Designing a minibinder against the ribosomal processing cysteine protease Prp

The target is Prp from Aerococcaceae: MIKIKGQVDTKGAIRQLELSGHAGAGEYGEDIVCAAVSSQVISVENSLERLVGLPYDVQVDEVAGGYLKLTVPACSNKQQEHDAQVLLRHLVYALEVLADNYPEFIHLKINQAK

The starting minibinder is: SARFPGESEEEYEARVEKRARRHLAVAEGMAGDMESYLEKGKAKTPEGKAAVAFLRFAALFIIAQVKADYEGLPDDVKALVERLNALQREVDAQ

A model of the two together, with the target as the first chain:
């Protein structure tokens, strides 16, 4: 089971995506779903770096593995903020499509900040 | 790639290398999943062969992105590509 938690701020902007719970010894089909998720996350991470160029943070559990937290701060540059949010909304949409099609392997939850 | 505000050249290089190594580790995990398919006899069915082919493709796509962004790990990249291809050949022999 891959667990994905997203955090949205009071303005509706995506600020954090946290992924956990995938392992190589899972059920048949879980490994290909894991690979699809990882490919989407890495592609968006690289796009944030190369196309937007804003500071972002990635935290992994280097000991246990199977954990990633992507954090994207609000940016005062209006164009960078817009571009980052388009990429993050794409990532959430892609992950929602995967979760809808593979509910046995992916659980996705979006939390809005109070 | 661009430096963040206030980031030194050394800090930038370290950040780019750390990202590249983390992405290669993800691709290495996919190679481990291919190996698990072989070890558990899961690669004998058409579905298992398709899964292994997808894992190899996903890993190669990640590796291609690492190569595009960072040239400092050519031996690591070469070794991983060779491992992926060897695992695929073992699956093809099933």
């Amino acid at each position: 089971m891959i667990k994905i938690k997203g955090q949205v701020d009071t303005k509706g902007a995506i600020r954090q995506l946290e992924l956990s719970g995938h392992a190589g010894a899972g059920e048949y089909g879980e490994d290909i779903v894991c690979a699809a998720v990882s490919s989407q996350v890495i592609s968006v991470e690289n796009s944030l770096e190369r196309l937007v160029g804003l500071p972002y943070d990635v935290q992994v559990d280097e000991v246990a593995g199977g954990y990633l937290k992507l954090t994207v701060p609000a940016c005062s540059n209006k164009q960078q903020e817009h571009d980052a949010q388009v990429l993050l909304r794409h990532l959430v949409y892609a992950l929602e499509v995967l979760a809808d099609n593979y509910p046995e392997f992916i659980h996705l939850k979006i939390n809005q900040a109070k | 790639s661009a430096r963040f505000p206030g980031e030194s050249e050394e800090e930038y290089e370290a950040r780019v290398e750390k990202r590249a190594r983390r992405h290669l580790a993800v691709a290495e995990g996919m190679a481990g999943d291919m190996e698990s398919y072989l070890e558990k006899g899961k690669a004998k069915t058409p579905e298992g062969k398709a899964a292994v082919a997808f894992l190899r493709f996903a890993a190669l796509f990640i590796i291609a992105q690492v190569k595009a962004d960072y040239e400092g790990l050519p031996d690591d990249v070469k070794a991983l590509v060779e491992r992926l291809n060897a695992l695929q050949r073992e699956v093809d022999a099933q």

All structures and binding outcomes described here are computed, and none has been measured.

1. Problem: Binder Asp33, in the first helix, lies against the target's Asp31, which is also negative. What does the swap Asp33Tyr do? Solution: The mutant is a better predicted binder and becomes the best design so far. Tyr33 rests on target Ala25 and Asp31. The likely benefit is twofold, since the swap removes a repulsion and adds a broad ring that covers more of the target.

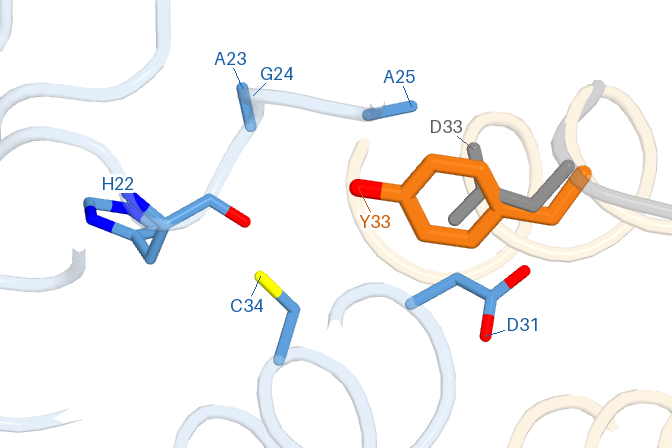
Asp33Tyr, with the old side chain gray, the new one orange and target residues, including Ala25 and Asp31, blue. In every panel, a dashed line is a polar contact in that particular model; a bond that most other predictions lack is treated as absent in the text.

2. Problem: Binder Tyr37 hydrogen-bonds to target Asp31, while Phe54, in the binder's second helix, meets target Ile32. How do Tyr37Arg and Phe54Val fare together? Solution: The pair is predicted to be beneficial, and both swaps are carried forward. Arg37 forms a salt bridge with Asp31 and leans on target Tyr28, whereas Val54 only grazes Ile32. The charge pair is a plausible cause, but this mutant alone cannot separate the swaps.

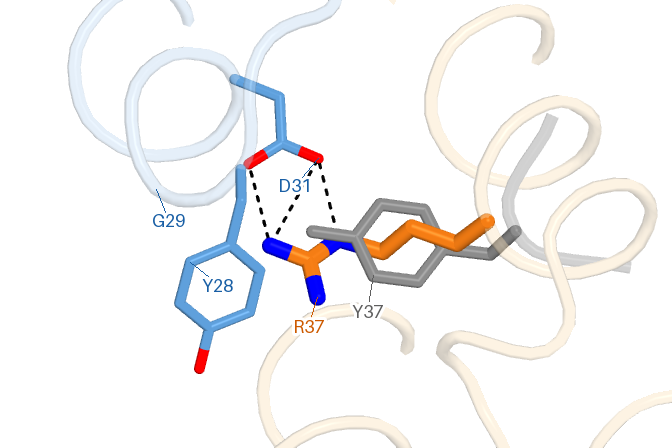
Tyr37Arg beside target Tyr28, Gly29 and Asp31.

3. Problem: Phe4, in the binder's opening loop, covers target Pro55, Tyr56 and Asp57, and binder Lys40 brushes target Gly26. What follows from Phe4Val with Lys40Leu? Solution: This is a poorer predicted binder than the best design so far, so neither swap is kept. Val4 reaches only Pro55, and Leu40 has no lasting target contact. Losing the ring's coverage may be responsible, though either swap could contribute.

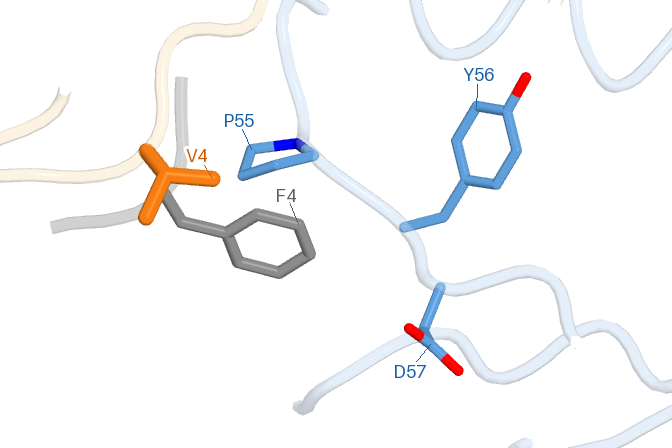
Phe4Val with target Pro55, Tyr56 and Asp57.

4. Problem: Arg15, in the binder's first helix, makes only glancing contact with target Pro55 and Tyr56. What is the effect of Arg15Asp? Solution: The swap is computed to be strongly unfavorable and is dropped. Asp15 makes no consistent contact with the target, a change too small to explain the result. Charge may matter: Arg15 pairs with target Glu49 in the starting design, and an aspartate could repel that acid.

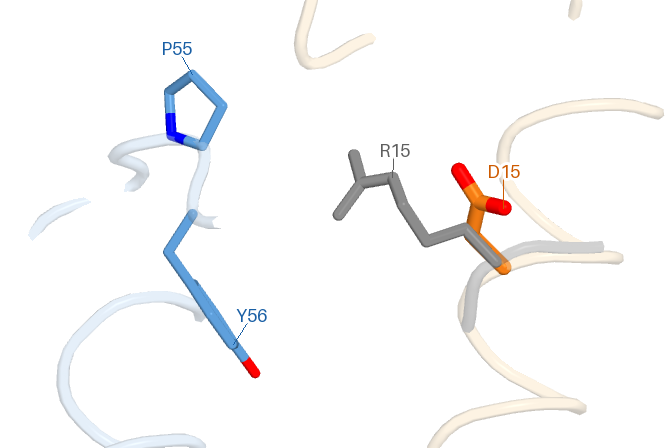
Arg15Asp near target Pro55 and Tyr56.

5. Problem: Binder Tyr33 now hydrogen-bonds to the backbone of target His22 and lies on target Asp31 and Cys34, while binder Arg37 engages target Tyr28 and Asp31. What happens with Tyr33Thr and Arg37Leu? Solution: The mutant is expected to be a weaker binder and is set aside. Thr33 still touches Asp31 and Leu37 still touches Tyr28, but the backbone hydrogen bond and the salt bridge are gone. Either loss could account for the decline.

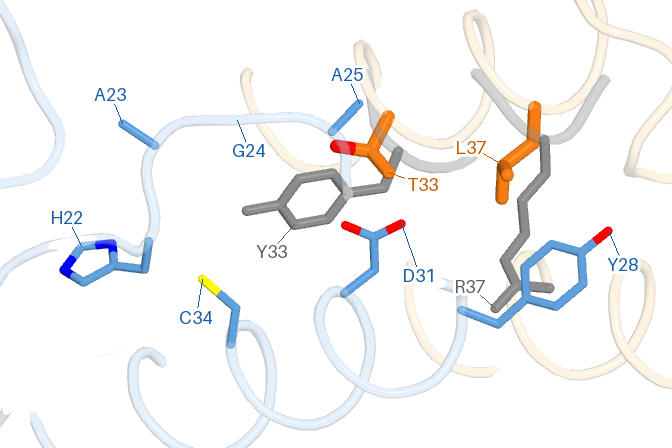
Tyr33Thr and Arg37Leu among target His22, Tyr28, Asp31 and Cys34.

6. Problem: Tyr12, in the binder's first helix, hydrogen-bonds to target Glu49. How does Tyr12Arg compare? Solution: It is predicted to be deleterious, so tyrosine stays. Although arginine could in principle pair with glutamate, Arg12 finds no stable partner on the target. A complementary charge probably helps only when the side chain is positioned to use it.

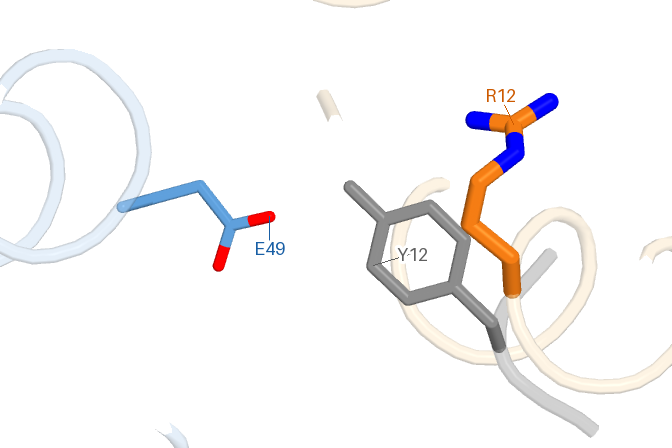
Tyr12Arg with target Glu49.

7. Problem: Binder Arg15 sits at the edge of target Pro55 and Tyr56. What does an uncharged replacement, Arg15Gln, do? Solution: The result is a poorer predicted binder, and arginine is retained. Gln15 has no regular target contact. Its penalty is smaller than that of aspartate, and the order of positive, then neutral, then negative suggests a longer-range attraction to this acidic part of the target.

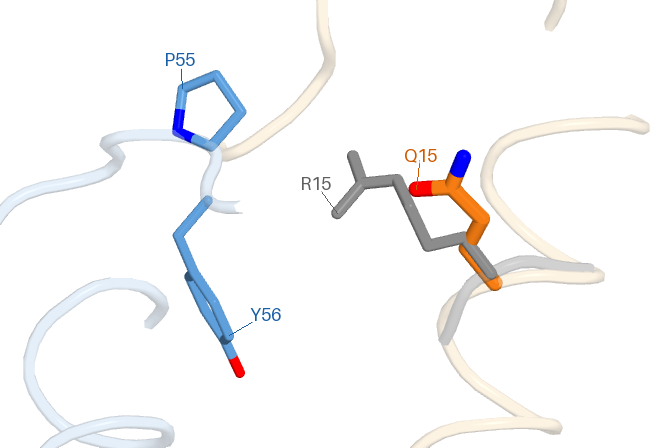
Arg15Gln near target Pro55 and Tyr56.

8. Problem: Binder Val54 lightly touches target Ile32. What comes of Val54Phe, which restores the starting residue? Solution: The swap is computed to be favorable, giving a new best design so far. Phe54 settles against target Ile32 and Ala36, apparently covering a hydrophobic patch that valine is too short to span. This implies that Tyr37Arg supplies the gain in mutant 2, despite the valine that accompanies it.

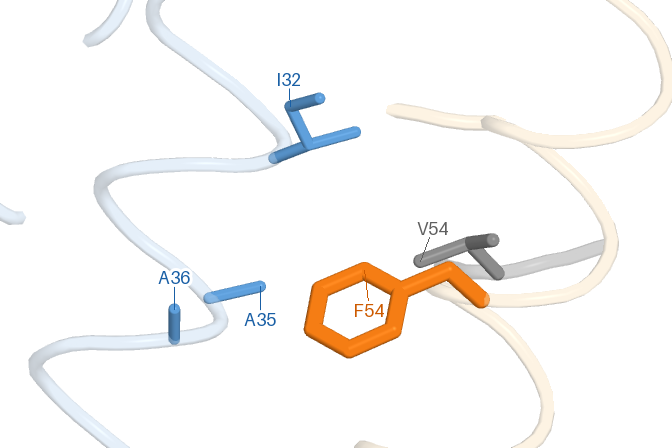
Val54Phe beside target Ile32, Ala35 and Ala36.

9. Problem: Ala2, in the binder's opening loop, sits against target Glu49 and Gly53. How does Ala2Glu fare? Solution: A weaker binder is expected, and alanine stays. Glu2 hardly reaches Glu49, and binder Tyr12 and Lys18 lose their bonds to target Glu49 and Glu62, respectively. Repulsion between Glu2 and Glu49 may unsettle this end of the interface.

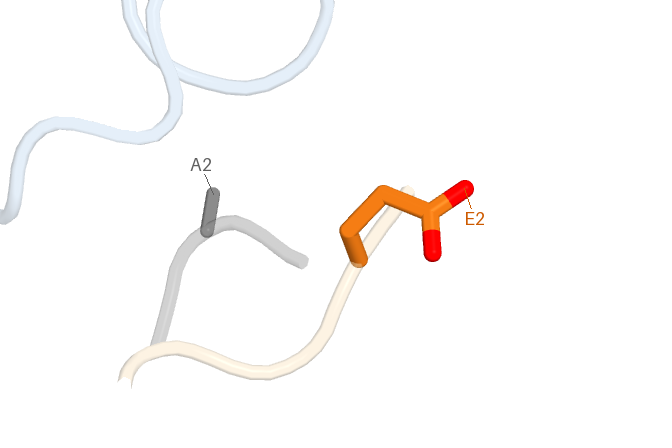
Ala2Glu, with the old binder laid onto the new pose and no target residue close enough to draw.

10. Problem: Binder Phe4 spans target Pro55, Tyr56 and Asp57. What is the outcome of Phe4Leu, which keeps the position hydrophobic? Solution: The swap is predicted to be deleterious and is not adopted. Like valine before it, Leu4 contacts only Pro55. This stretch of the target seems to need the reach and flat face of a ring.

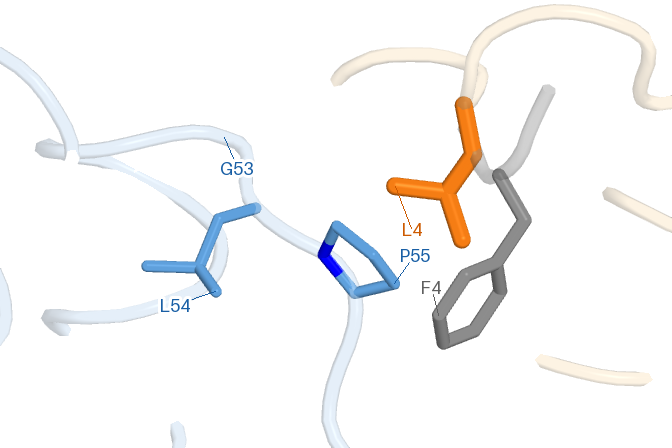
Phe4Leu near target Gly53, Leu54 and Pro55, with the old binder laid onto the new pose.

11. Problem: Ile62, in the binder's second helix, rests on target Ile42. What does Ile62Met do? Solution: The mutant is a much poorer predicted binder and is discarded. Met62 touches target Ser38 as well as Ile42, but elsewhere binder Tyr12 loses its bond to target Glu49, and binder Arg19 approaches the like charge of target Arg50. The longer, unbranched side chain may shift how the binder sits, costing more than the added contact repays.

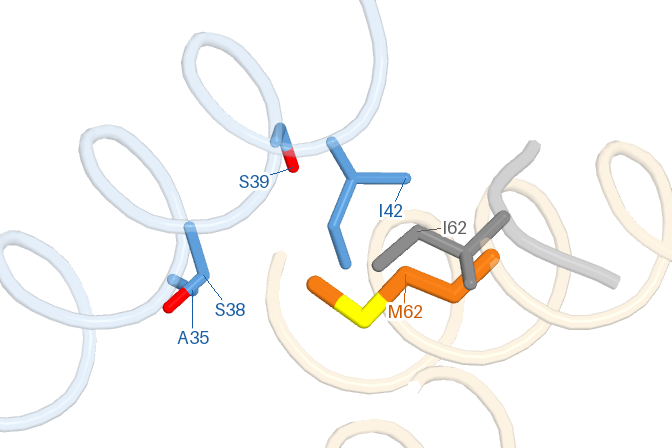
Ile62Met with target Ala35, Ser38, Ser39 and Ile42.

12. Problem: Ala68, further along the same binder helix, just reaches target Arg50. What changes with Ala68Ile? Solution: The swap is predicted to be neutral, so the best design so far keeps alanine. Ile68 does lie against Arg50, but nonpolar contact with a flexible, charged side chain probably offers little.

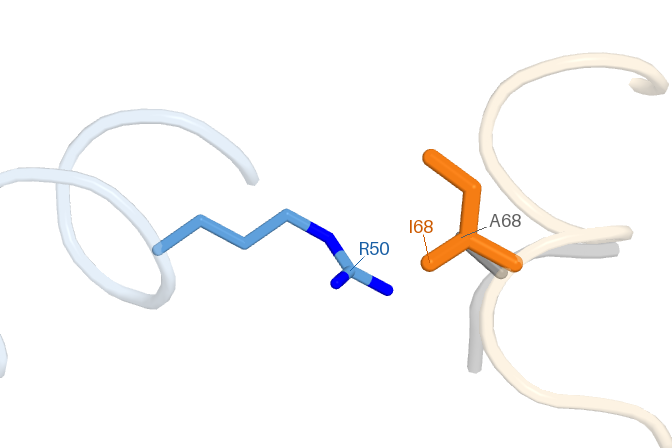
Ala68Ile beside target Arg50.

13. Problem: Binder Tyr33 hydrogen-bonds to the target backbone at His22 and Ala23 and covers target Ala25, Asp31 and Cys34. How does Tyr33Gln compare? Solution: It is computed to be unfavorable, and tyrosine remains. Gln33 keeps only the Asp31 contact. Because glutamine is also uncharged, tyrosine appears to do more than relieve repulsion, with its rigid ring both covering the surface and placing a hydroxyl at the target backbone.

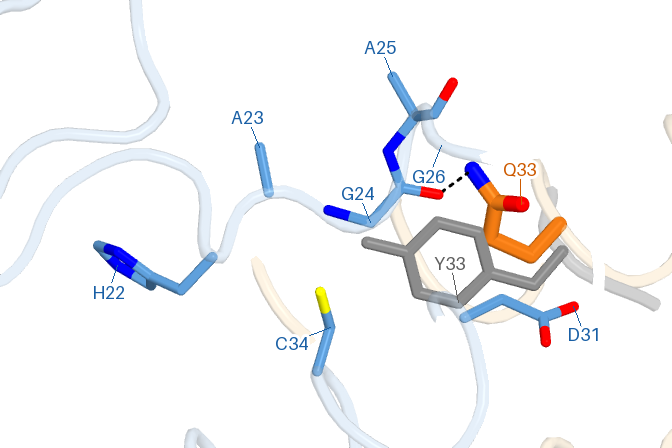
Tyr33Gln among target His22, Ala23, Ala25, Asp31 and Cys34.

14. Problem: Binder Lys40 skims target Gly26, and binder Ile62 meets target Ile42. What happens when Lys40Val accompanies Ile62Met? Solution: The mutant is expected to be a far weaker binder, and both swaps are dropped. Val40 has no sustained target contact, while Met62 again touches target Ser38 and Ile42. Ile62Met carries a large penalty on its own, so it probably explains most of this one.

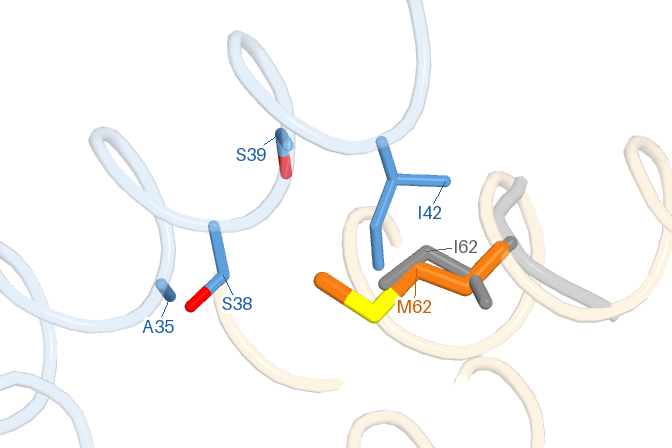
Ile62Met in the double mutant, with target Ser38, Ser39 and Ile42.

15. Problem: Arg19, in the binder's first helix, forms a salt bridge with target Glu49, and binder loop residue Lys42 leans on target Tyr28. What do Arg19Pro and Lys42Phe do? Solution: Together they are predicted to be deleterious, and neither is kept. Pro19 merely brushes target Tyr56, as Phe42 does target Gly26. Binder Arg15 takes over the pairing with Glu49, apparently without making up the loss. Proline can also disrupt a helix, but the individual effects remain unresolved.

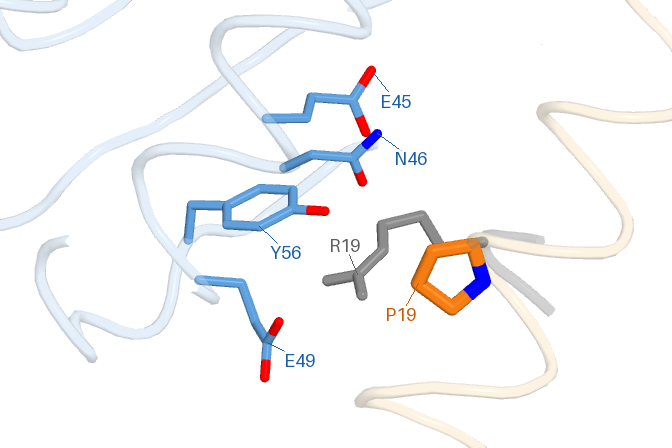
Arg19Pro near target Glu45, Asn46, Glu49 and Tyr56.

16. Problem: Binder Arg22 pairs with target Glu45 and touches target Val58, while binder Phe54 covers target Ile32 and Ala36. How do Arg22Tyr and Phe54His fare? Solution: The combination is computed to be highly unfavorable and is rejected. Tyr22 lies on target Val60 and Leu68 but cannot form the salt bridge, and the more polar His54 has no firm target contact. Losing a charge pair and a hydrophobic contact at once may explain the large effect.

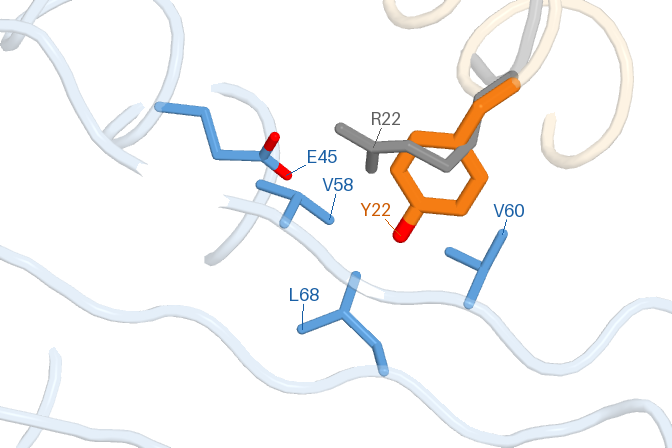
Arg22Tyr with target Glu45, Val58, Val60 and Leu68.

17. Problem: Binder Arg37 pairs with target Asp31 and rests on target Tyr28. What is the effect of Arg37Lys, which preserves the charge? Solution: Lysine gives a poorer predicted binder, so arginine stays. The salt bridge survives, but neither Lys37 nor binder Lys42 now lies against Tyr28. Arginine's flat guanidinium group probably suits this site because it can engage an acid and an aromatic ring together.

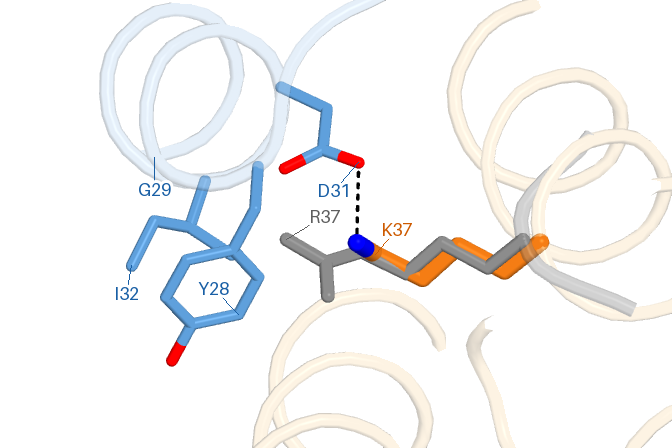
Arg37Lys beside target Tyr28, Gly29, Asp31 and Ile32.

18. Problem: Binder Ala2 contacts target Glu49 and Gly53, and Gln65, in the binder's second helix, hydrogen-bonds to target Asn46. What follows from Ala2Glu with Gln65Met? Solution: A much weaker binder is expected, and neither swap is carried forward. Glu2 again scarcely meets Glu49, while Met65 lies against Asn46 with a hydrogen bond involving backbone. The penalty exceeds that of Ala2Glu alone, suggesting that the glutamine amide matters, at least alongside that swap.

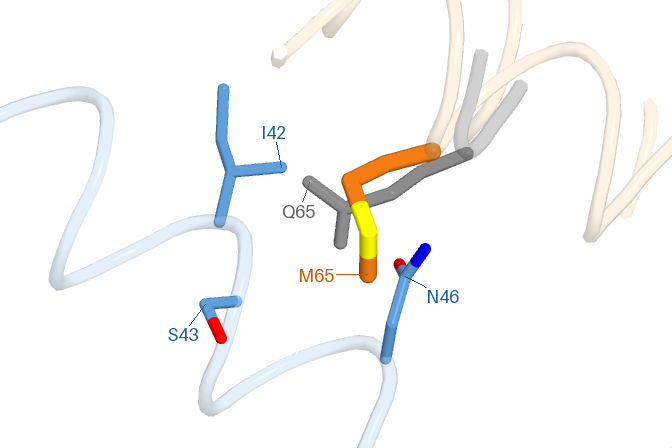
Gln65Met with target Ile42, Ser43 and Asn46.

The best design overall is mutant 8, a far better predicted binder than the start, with a confidently modelled interface. It differs from the start only by Asp33Tyr and Tyr37Arg.

Its sequence is: SARFPGESEEEYEARVEKRARRHLAVAEGMAGYMESRLEKGKAKTPEGKAAVAFLRFAALFIIAQVKADYEGLPDDVKALVERLNALQREVDAQ

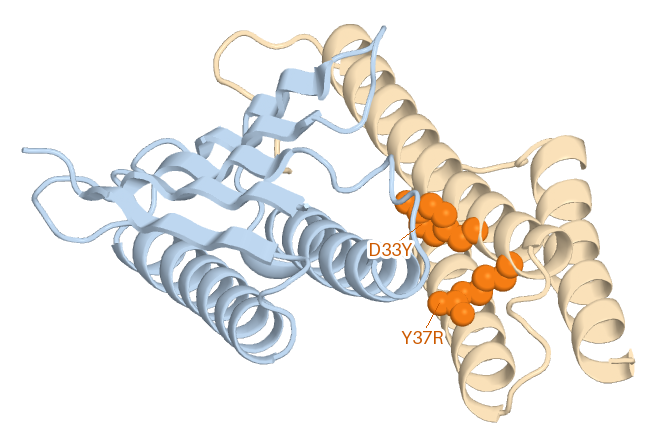
The final complex, with the target pale blue, the binder pale orange and side chains that differ from the start as orange spheres.

Around target Asp31, the predictions favor tyrosine at binder position 33, to reach the backbone of target His22 and Ala23, and arginine at 37, to engage both Asp31 and target Tyr28. Along the target's acidic Glu45 and Glu49, they favor positive charges and hydrogen-bond donors. Single swaps support binder Tyr12 and Arg15, while the evidence for binder Arg19 and Arg22, and for Gln65 at target Asn46, comes from paired swaps.

For nonpolar contacts, the predictions favor particular shapes: phenylalanine at binder position 4 over target Pro55 to Asp57, phenylalanine at 54 over target Ile32 and Ala36, and isoleucine at 62 against target Ile42. Binder His23, Val26, Met30 and Leu55 also line the modelled interface, and binder Lys18 and Asp69 pair with target Glu62 and Arg50, though no swap tests these positions.

The predictions argue against acids at binder positions 2, 15 and 33, smaller replacements for the rings at 4, 33 and 54, and methionine at 62. Matching a residue's charge or hydrophobicity is often not enough to preserve predicted binding to this target, because shape and reach appear to matter too.